Q: The target is thioredoxin from Alistipes: MKDFDKIIWRDAVTLADFFATWCGPCQAMVPVIDRFQTEMNGRADVYRIDVDDPDMLEIVRRYNISSVPTLVIFRRGEVLWRRSGLIGYRELREAFDTIEQREHAVHH

The starting minibinder is: NLMTYEEILEFGKKVIKGFNSKEEVEALAEVAAEEVDGDDPEETKDKLFEEFMKEFEKILENQ

Computed backbone of the complex, before any changes:
């Protein structure tokens, strides 16, 4: 819990994948997220959050995670983007690229 | 990175037991097709959807 707060408050972009082990679509996101992490090559950090983990309860509540899978992109403590449901690589990459351009222009 | 068609087919059949509708299976095929190294994503999606629907229907029959 405290470690997650430290992570999302960093200047680096964090992709959080909120999942549950009983969730089929969450499992289908794994190759998409693995590809994203590989192709970002350190430009974004990736974290997977099990919504049934008692240690994650406050975070799940704080960010109103009401369905899985839910992807959230954080930077400097802000939610920059979120999407619930199964999403493909192209859509995830386009969202990230848009966010990266916007963050560069604002904080350049 | 990208997977072979056979690798994605095997993976999709494993996860499909957690799916609840034809629309979700079609979304799985669309997402999965993007992970396959090949020349025709639409053809790949159609092939995957056909195979995933066969598996989905088998699971429904066993309920």
């Amino acid at each position: 819990m405290k470690d997650f707060d430290k992570i999302i408050w960093r200047d680096a972009v964090t992709l959080a994948d909120f999942f549950a082990t009983w969730c089929g679509p969450c499992q289908a996101m794994v190759p998409v997220i693995d590809r994203f992490q590989t192709e970002m090559n350190g430009r974004a950090d990736v974290y997977r959050i099990d919504v049934d983990d008692p240690d994650m309860l406050e975070i799940v509540r704080r960010y109103n995670i009401s369905s899985v899978p839910t992807l959230v992109i954080f930077r400097r403590g802000e939610v920059l983007w979120r999407r619930s449901g199964l999403i493909g690589y192209r859509e995830l990459r386009e969202a990230f690229d848009t966010i990266e351009q916007r963050e560069h222009a604002v904080h350049h | 990175n990208l997977m072979t068609y056979e690798e994605i087919l095997e993976f999709g059949k494993k996860v499909i037991k957690g799916f609840n509708s034809k629309e979700e299976v079609e979304a799985l095929a669309e997402v999965a097709a993007e992970e396959v190294d090949g020349d025709d994503p639409e053809e790949t999606k159609d092939k995957l959807f056909e195979e995933f629907m066969k598996e989905f229907e088998k699971i429904l029959e066993n309920q």

A: All structures and outcomes here are computed by a structural model, and remain unverified by measurement.

Q: Do the binder edits Phe11 to Gly and Phe19 to Met push predicted affinity up or down? Phe11 rests on target Ala28 and Pro31, and Phe19 on target Gly24 and Pro25.

A: Far down, by prediction, with no reliable binding pose. Both aromatic rings probably matter for covering this helix, and glycine can also loosen the binder's own helix. The starting design remains the current lead.

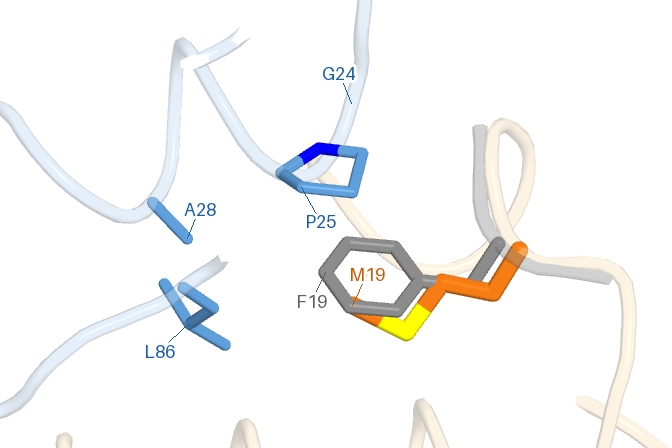
Phe19 to Met, overlaid on the earlier pose near Gly24 and Pro25, with the old side chain gray, the new orange and target residues blue. These views use one predicted model apiece and draw its polar contacts as dashes; the text counts only contacts that most of the models share.

Q: Is a mutant with Phe11 to Ala, Gly18 to Ala and Glu34 to Asp predicted to bind better? Phe11 covers target Ala28 and Pro31, and Gly18 grazes Gly24 and Pro25. Glu34 hydrogen-bonds to the target backbone at Tyr89 and Arg90, and through its own backbone to Arg35.

A: No, predicted binding is much worse, and the placement is uncertain. The shorter Asp may struggle to reach that backbone, though losing the ring or crowding position 18 could also be responsible.

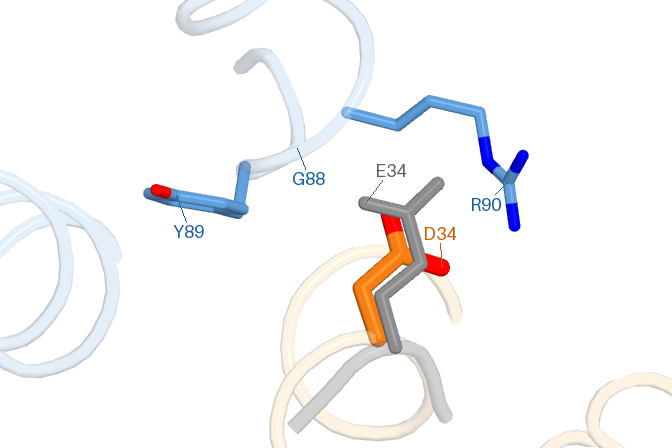
Glu34 to Asp, beside target Gly88, Tyr89 and Arg90.

Q: How do Val15 to Ala and Glu35 to Gln look? Val15 meets target Gln27, while Glu35 lies against Val32 and forms a salt bridge with Arg35.

A: Poor: modelled binding deteriorates sharply. Ala15 touches Ala28 instead, which Phe11 loses. Gln35 packs against Pro31 and Val32 and hydrogen-bonds to Pro31's backbone, but that apparently cannot offset a lost charge pair and a smaller residue 15.

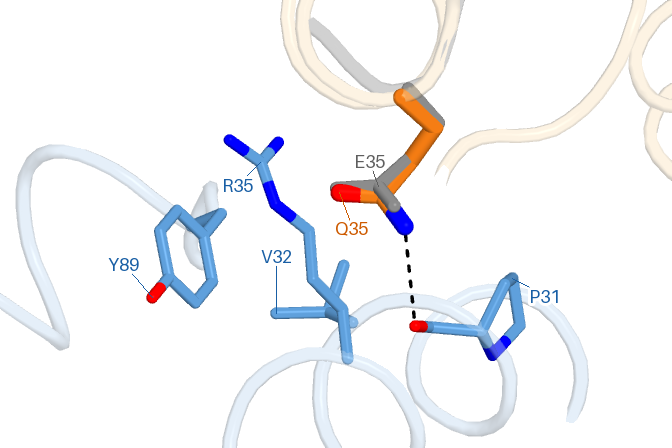
Glu35 to Gln, near target Pro31, Val32 and Arg35.

Q: Are Val15 to Ile and Lys17 to Pro a gain or a loss? Val15 contacts target Gln27; Lys17 has no lasting contact.

A: A predicted gain, and this mutant becomes the current lead. Ile15 reaches both Gln27 and Ala28, so its extra carbon plausibly fills space against the helix. Pro17 stays off the target, but may contribute through the binder's shape.

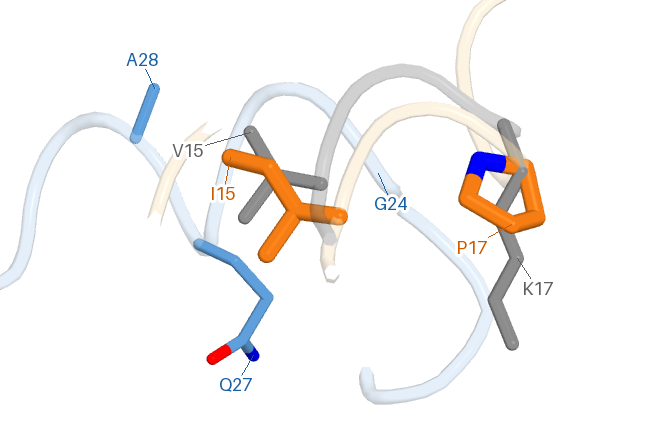
Val15 to Ile and Lys17 to Pro, with target Gly24, Gln27 and Ala28.

Q: Are Ile15 to Thr and Phe19 to Met likely to be harmful? Ile15 spans target Gln27 and Ala28, and Phe19 covers Gly24 and Pro25.

A: Yes, likely very harmful; no dependable pose emerges. Thr puts a hydroxyl into a largely nonpolar contact, and flexible Met lacks a flat face to lay against proline.

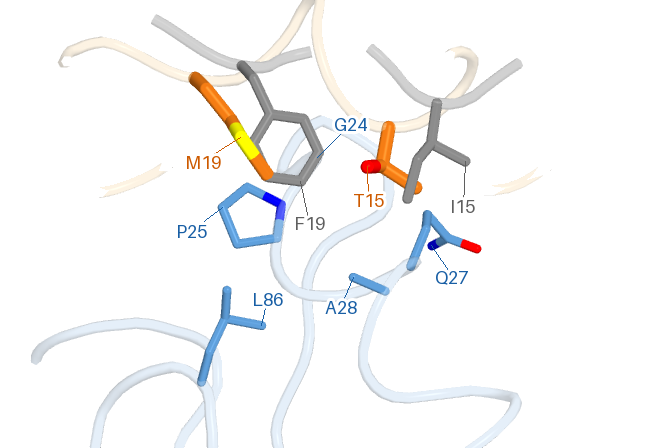
Ile15 to Thr and Phe19 to Met, near target Gly24, Pro25, Gln27 and Ala28.

Q: Which way do Leu2 to Met, Phe11 to Met and Glu35 to Asp move computed affinity? Leu2 leans on target Arg35, and Phe11 on Ala28 and Pro31. Glu35 touches Pro31 and Val32 and pairs with Arg35.

A: Steeply down in the prediction, without a convincing complex. Asp keeps the charge but shortens its reach, and both methionines replace stiffer side chains. Any of these could matter.

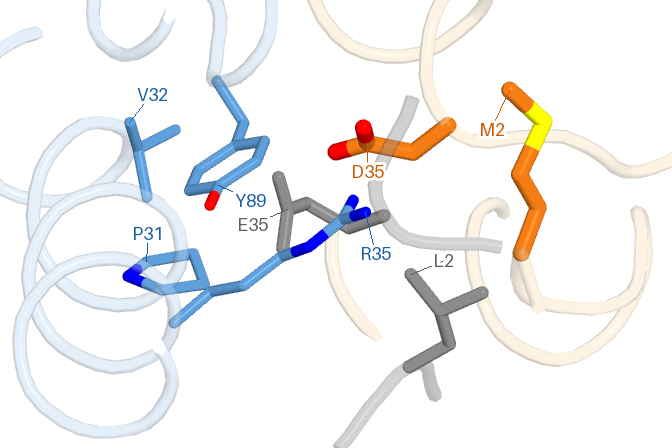
Glu35 to Asp and Leu2 to Met, near target Pro31, Val32 and Arg35.

Q: Are Leu28 to Phe and Pro41 to Ile expected to improve binding? Binder Leu28 only brushes target Ala28 and Leu86, and Pro41 makes no consistent contact.

A: Yes, predicted binding goes up, making this the current lead. Phe28 sits against Ala28, and binder Gly18 gains a backbone-to-backbone hydrogen bond with target Gly24. The ring may fill a gap over the small alanine, while Ile41, away from the interface, could affect the fold.

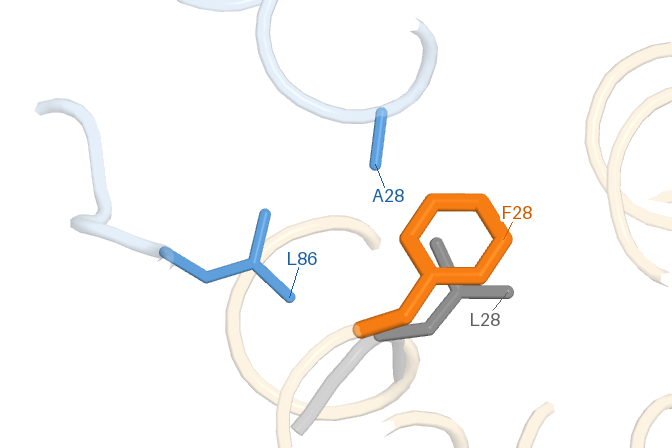
Leu28 to Phe, with target Ala28 and Leu86.

Q: What is the outlook for Glu24 to Met and Ala27 to Lys? Both original residues skim target Leu86, and Glu24 also skims Pro25.

A: Poor: computed binding falls heavily and the pose becomes unreliable. Such light contacts explain little, though a long, charged lysine might fit badly beside Leu86.

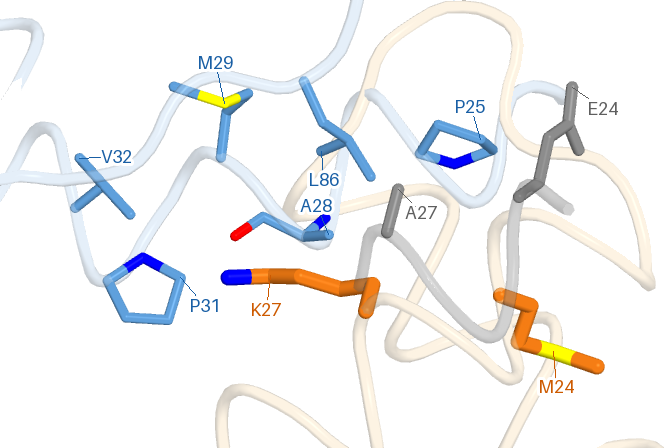
Glu24 to Met and Ala27 to Lys, overlaid on the earlier pose near target Pro25 and Leu86.

Q: Would Phe19 to Leu with Glu34 to Ser be a gain or a loss? Phe19 lies over target Gly24 and Pro25. Glu34 now rests on Gly88, besides bonding to Arg35, Tyr89 and Arg90.

A: A large predicted loss, with no settled placement. Serine is probably too short to replace the carboxylate's hydrogen bonds, and leucine offers less surface than the ring.

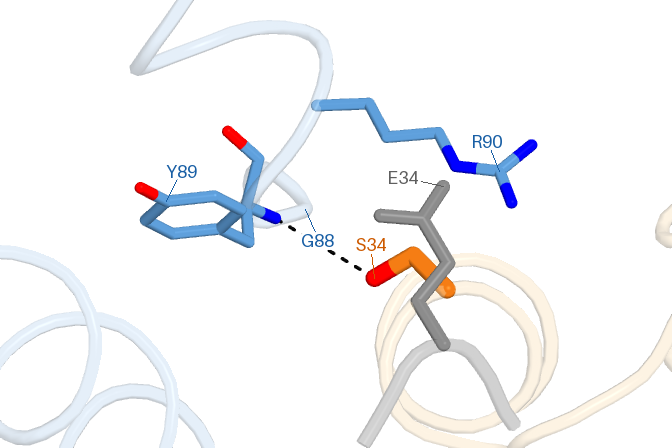
Glu34 to Ser, beside target Gly88, Tyr89 and Arg90.

Q: Should Phe11 to Trp and Glu34 to Leu hurt? Phe11 contacts target Ala28 and Pro31, and Glu34's side chain holds the Tyr89 and Arg90 backbone.

A: Yes, they are expected to hurt badly, leaving no trustworthy pose. Leucine's side chain cannot accept hydrogen bonds. Tryptophan may be too bulky, but this pairing cannot establish that.

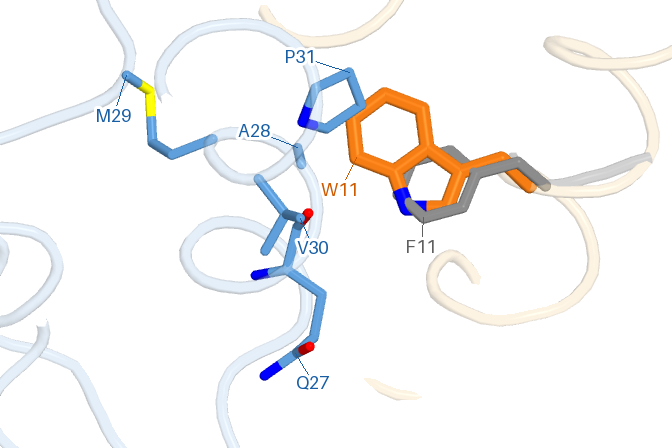
Phe11 to Trp, overlaid on the earlier pose near target Ala28 and Pro31.

Q: Does modelled affinity rise or fall with Val31 to Ser and Glu34 to Leu? Val31 nestles against target Ile87 and Gly88, next to Glu34's bonds with Tyr89 and Arg90.

A: Predicted affinity falls a long way, and the docking is doubtful. The mutant presumably gives up both nonpolar packing and polar anchoring along one target segment.

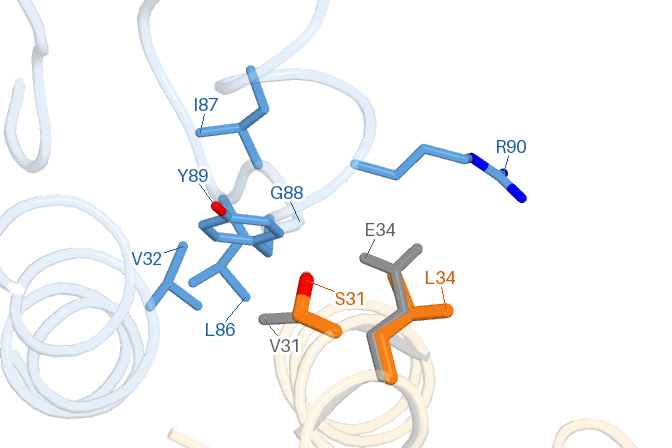
Val31 to Ser and Glu34 to Leu, overlaid on the earlier pose along target Leu86 to Arg90.

Q: Do Ile16 to Met, Glu26 to Lys and Phe56 to Tyr help? None of these binder residues stays in touch with the target.

A: Yes, modelled binding improves, and this becomes the current lead. The new residues also stay clear of the target, although Val31 regains contact with Leu86. A subtle change in the binder's fold is possible, but the contacts don't show why.

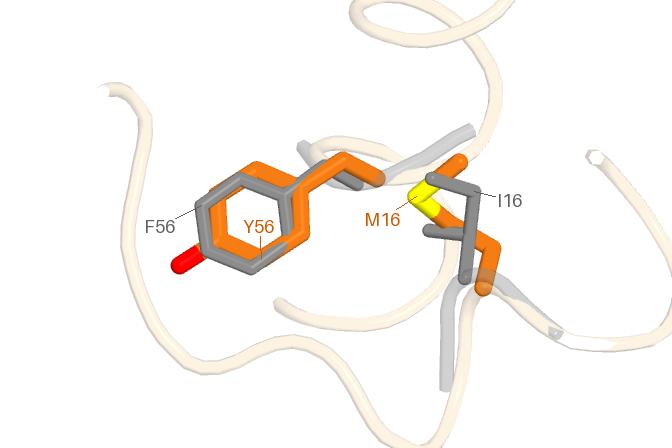
Ile16 to Met and Phe56 to Tyr, with no target residue close enough to draw.

Q: How do Phe19 to Leu and Glu24 to Val fare? Both original residues press on target Pro25, and Phe19 also on Gly24.

A: Poorly, with a large predicted decline. Both replacements keep Pro25, but Leu19 misses Gly24, Gly18 loses its hydrogen bond, and Phe11 leaves Ala28. The ring may help seat this whole stretch of the binder.

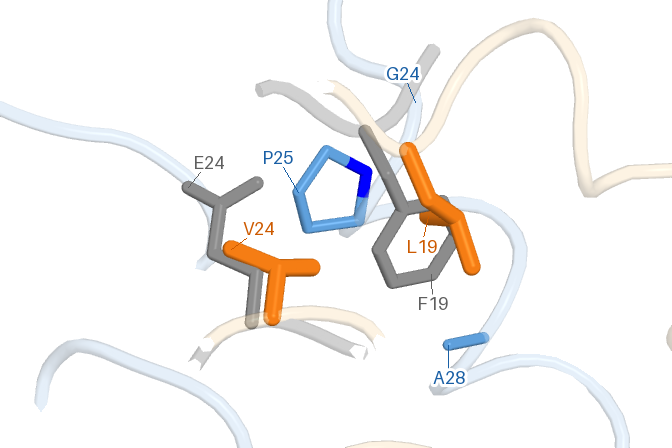
Phe19 to Leu and Glu24 to Val, near target Gly24, Pro25 and Ala28.

Q: Gain or loss for Glu24 to Asp, Val31 to His and Glu35 to Tyr? Glu24 meets target Pro25, Val31 fits against Leu86, Ile87 and Gly88, and Glu35 contacts Pro31, Val32 and Arg35.

A: A heavy computed loss, with no credible pose. Histidine is probably too large and polar for the valine's site, and tyrosine cannot keep the salt bridge.

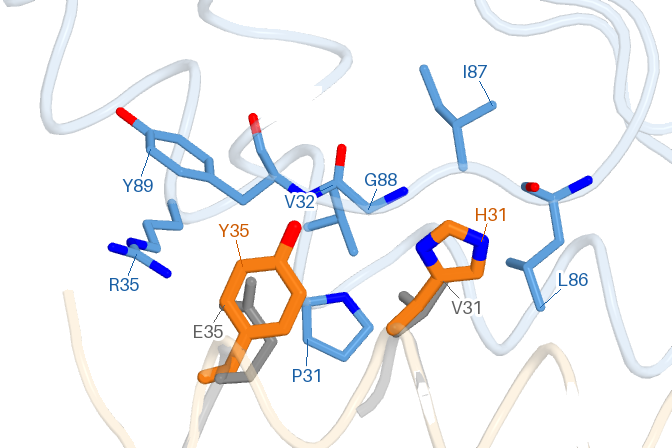
Val31 to His and Glu35 to Tyr, overlaid on the earlier pose near target Val32, Arg35 and Leu86 to Gly88.

Q: Are Ile15 to Asn and Val31 to Gln likely to do damage? Ile15 sits on target Gln27 and Ala28, and Val31 on Leu86 through Gly88.

A: Yes, likely severe damage; the binder has no clear placement. Burying amides at two hydrophobic contacts would cost them their water, perhaps with no hydrogen bonds in return.

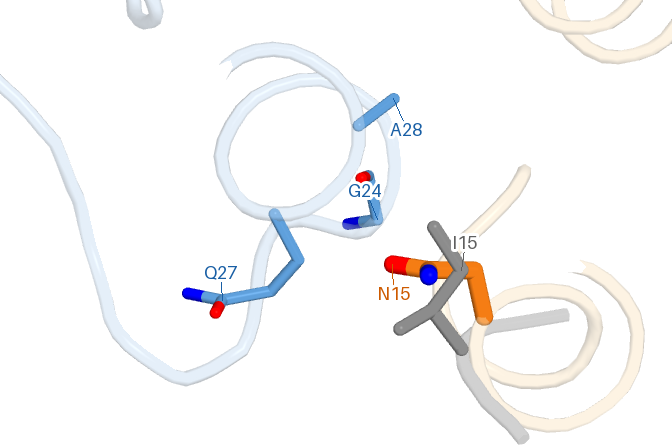
Ile15 to Asn, overlaid on the earlier pose near target Gln27 and Ala28.

Q: Do Leu2 to Val and Glu35 to Tyr send predicted affinity up or down? Both original residues engage target Arg35, and Glu35 also touches Pro31 and Val32.

A: Well down, as modelled. Tyr35 keeps Pro31 and Val32 and hydrogen-bonds to Val32's backbone, while Phe28 picks up Leu86. But Val2, Tyr35 and Glu34's backbone all lose Arg35, suggesting that holding this arginine outweighs the added contacts.

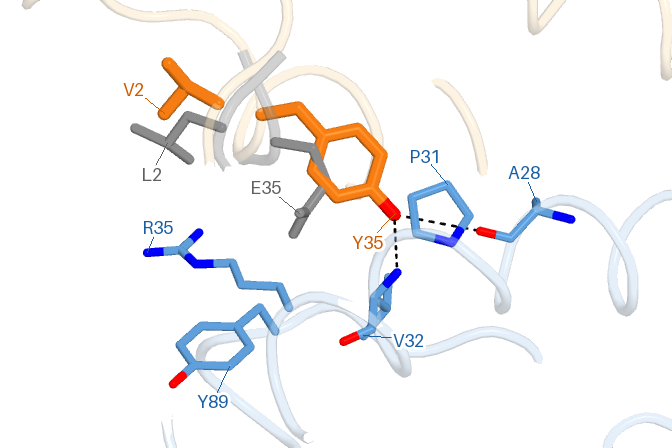
Glu35 to Tyr and Leu2 to Val, near target Pro31, Val32 and Arg35.

Q: Is computed binding better with Val31 to Tyr and Glu35 to Arg? Val31 abuts target Leu86 through Gly88, and Glu35 pairs with the target's Arg35.

A: No, it is predicted to be far worse, with no firm pose. Arginine facing arginine should repel, and tyrosine probably overfills the valine's space.

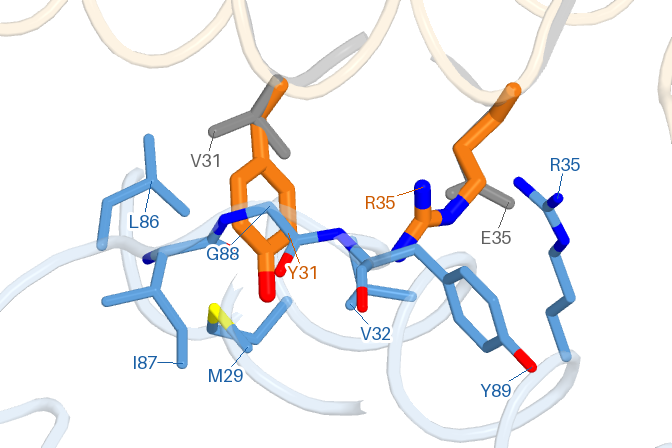
Val31 to Tyr and Glu35 to Arg, overlaid on the earlier pose near target Arg35 and Leu86 to Gly88.

Q: How does Leu2 to Val with Phe19 to Leu and Glu24 to Gln look? Leu2 touches target Arg35, Phe19 covers Gly24 and Pro25, and Glu24 meets Pro25.

A: Poor, with much weaker predicted binding. Val2 hardly reaches Arg35, and Gln24 only grazes Pro25 and Leu86. Leu19 again keeps Pro25 alone and Gly18's hydrogen bond disappears, supporting a seating role for the ring.

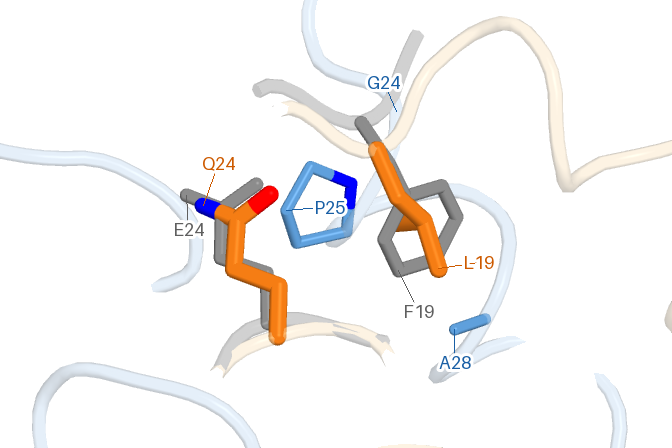
Phe19 to Leu and Glu24 to Gln, near target Gly24, Pro25 and Ala28.

Q: Which design is best overall?

A: The current lead, which carries Val15 to Ile, Ile16 to Met, Lys17 to Pro, Glu26 to Lys, Leu28 to Phe, Pro41 to Ile and Phe56 to Tyr. It is predicted to bind far better than the start, with a confidently modelled interface: NLMTYEEILEFGKKIMPGFNSKEEVKAFAEVAAEEVDGDDIEETKDKLFEEFMKEYEKILENQ

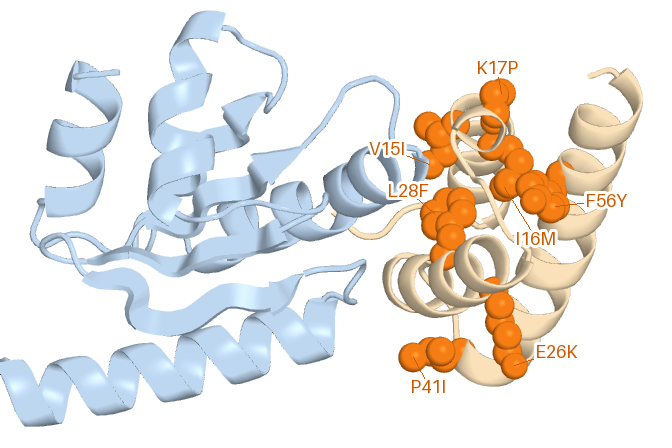
The final complex, with the target pale blue, the binder pale orange and side chains that differ from the start as orange spheres.

Q: What does this target want from a binder?

A: The predictions favor broad nonpolar cover of the target helix from Gly24 to Pro31: binder Phe19 over Gly24 and Pro25, Ile15 against Gln27 and Ala28, Phe28 on Ala28, and Phe11 over Ala28 and Pro31. Binder Gly18 adds a backbone hydrogen bond, Glu24 borders Pro25, and compact Val31 suits target Leu86 through Gly88.

They also favor two full-length glutamates: Glu34 for the target backbone at Tyr89 and Arg90, and Glu35 for a salt bridge with target Arg35, which Asn1 and Leu2 also contact.

They disfavor replacing the rings at binder positions 11 and 19, small or polar residues at 15, polar or bulky ones at 31, and shortening either glutamate or removing its charge. Since every mutant combines edits, these preferences are inferred from recurring patterns, and no single edit's effect is isolated.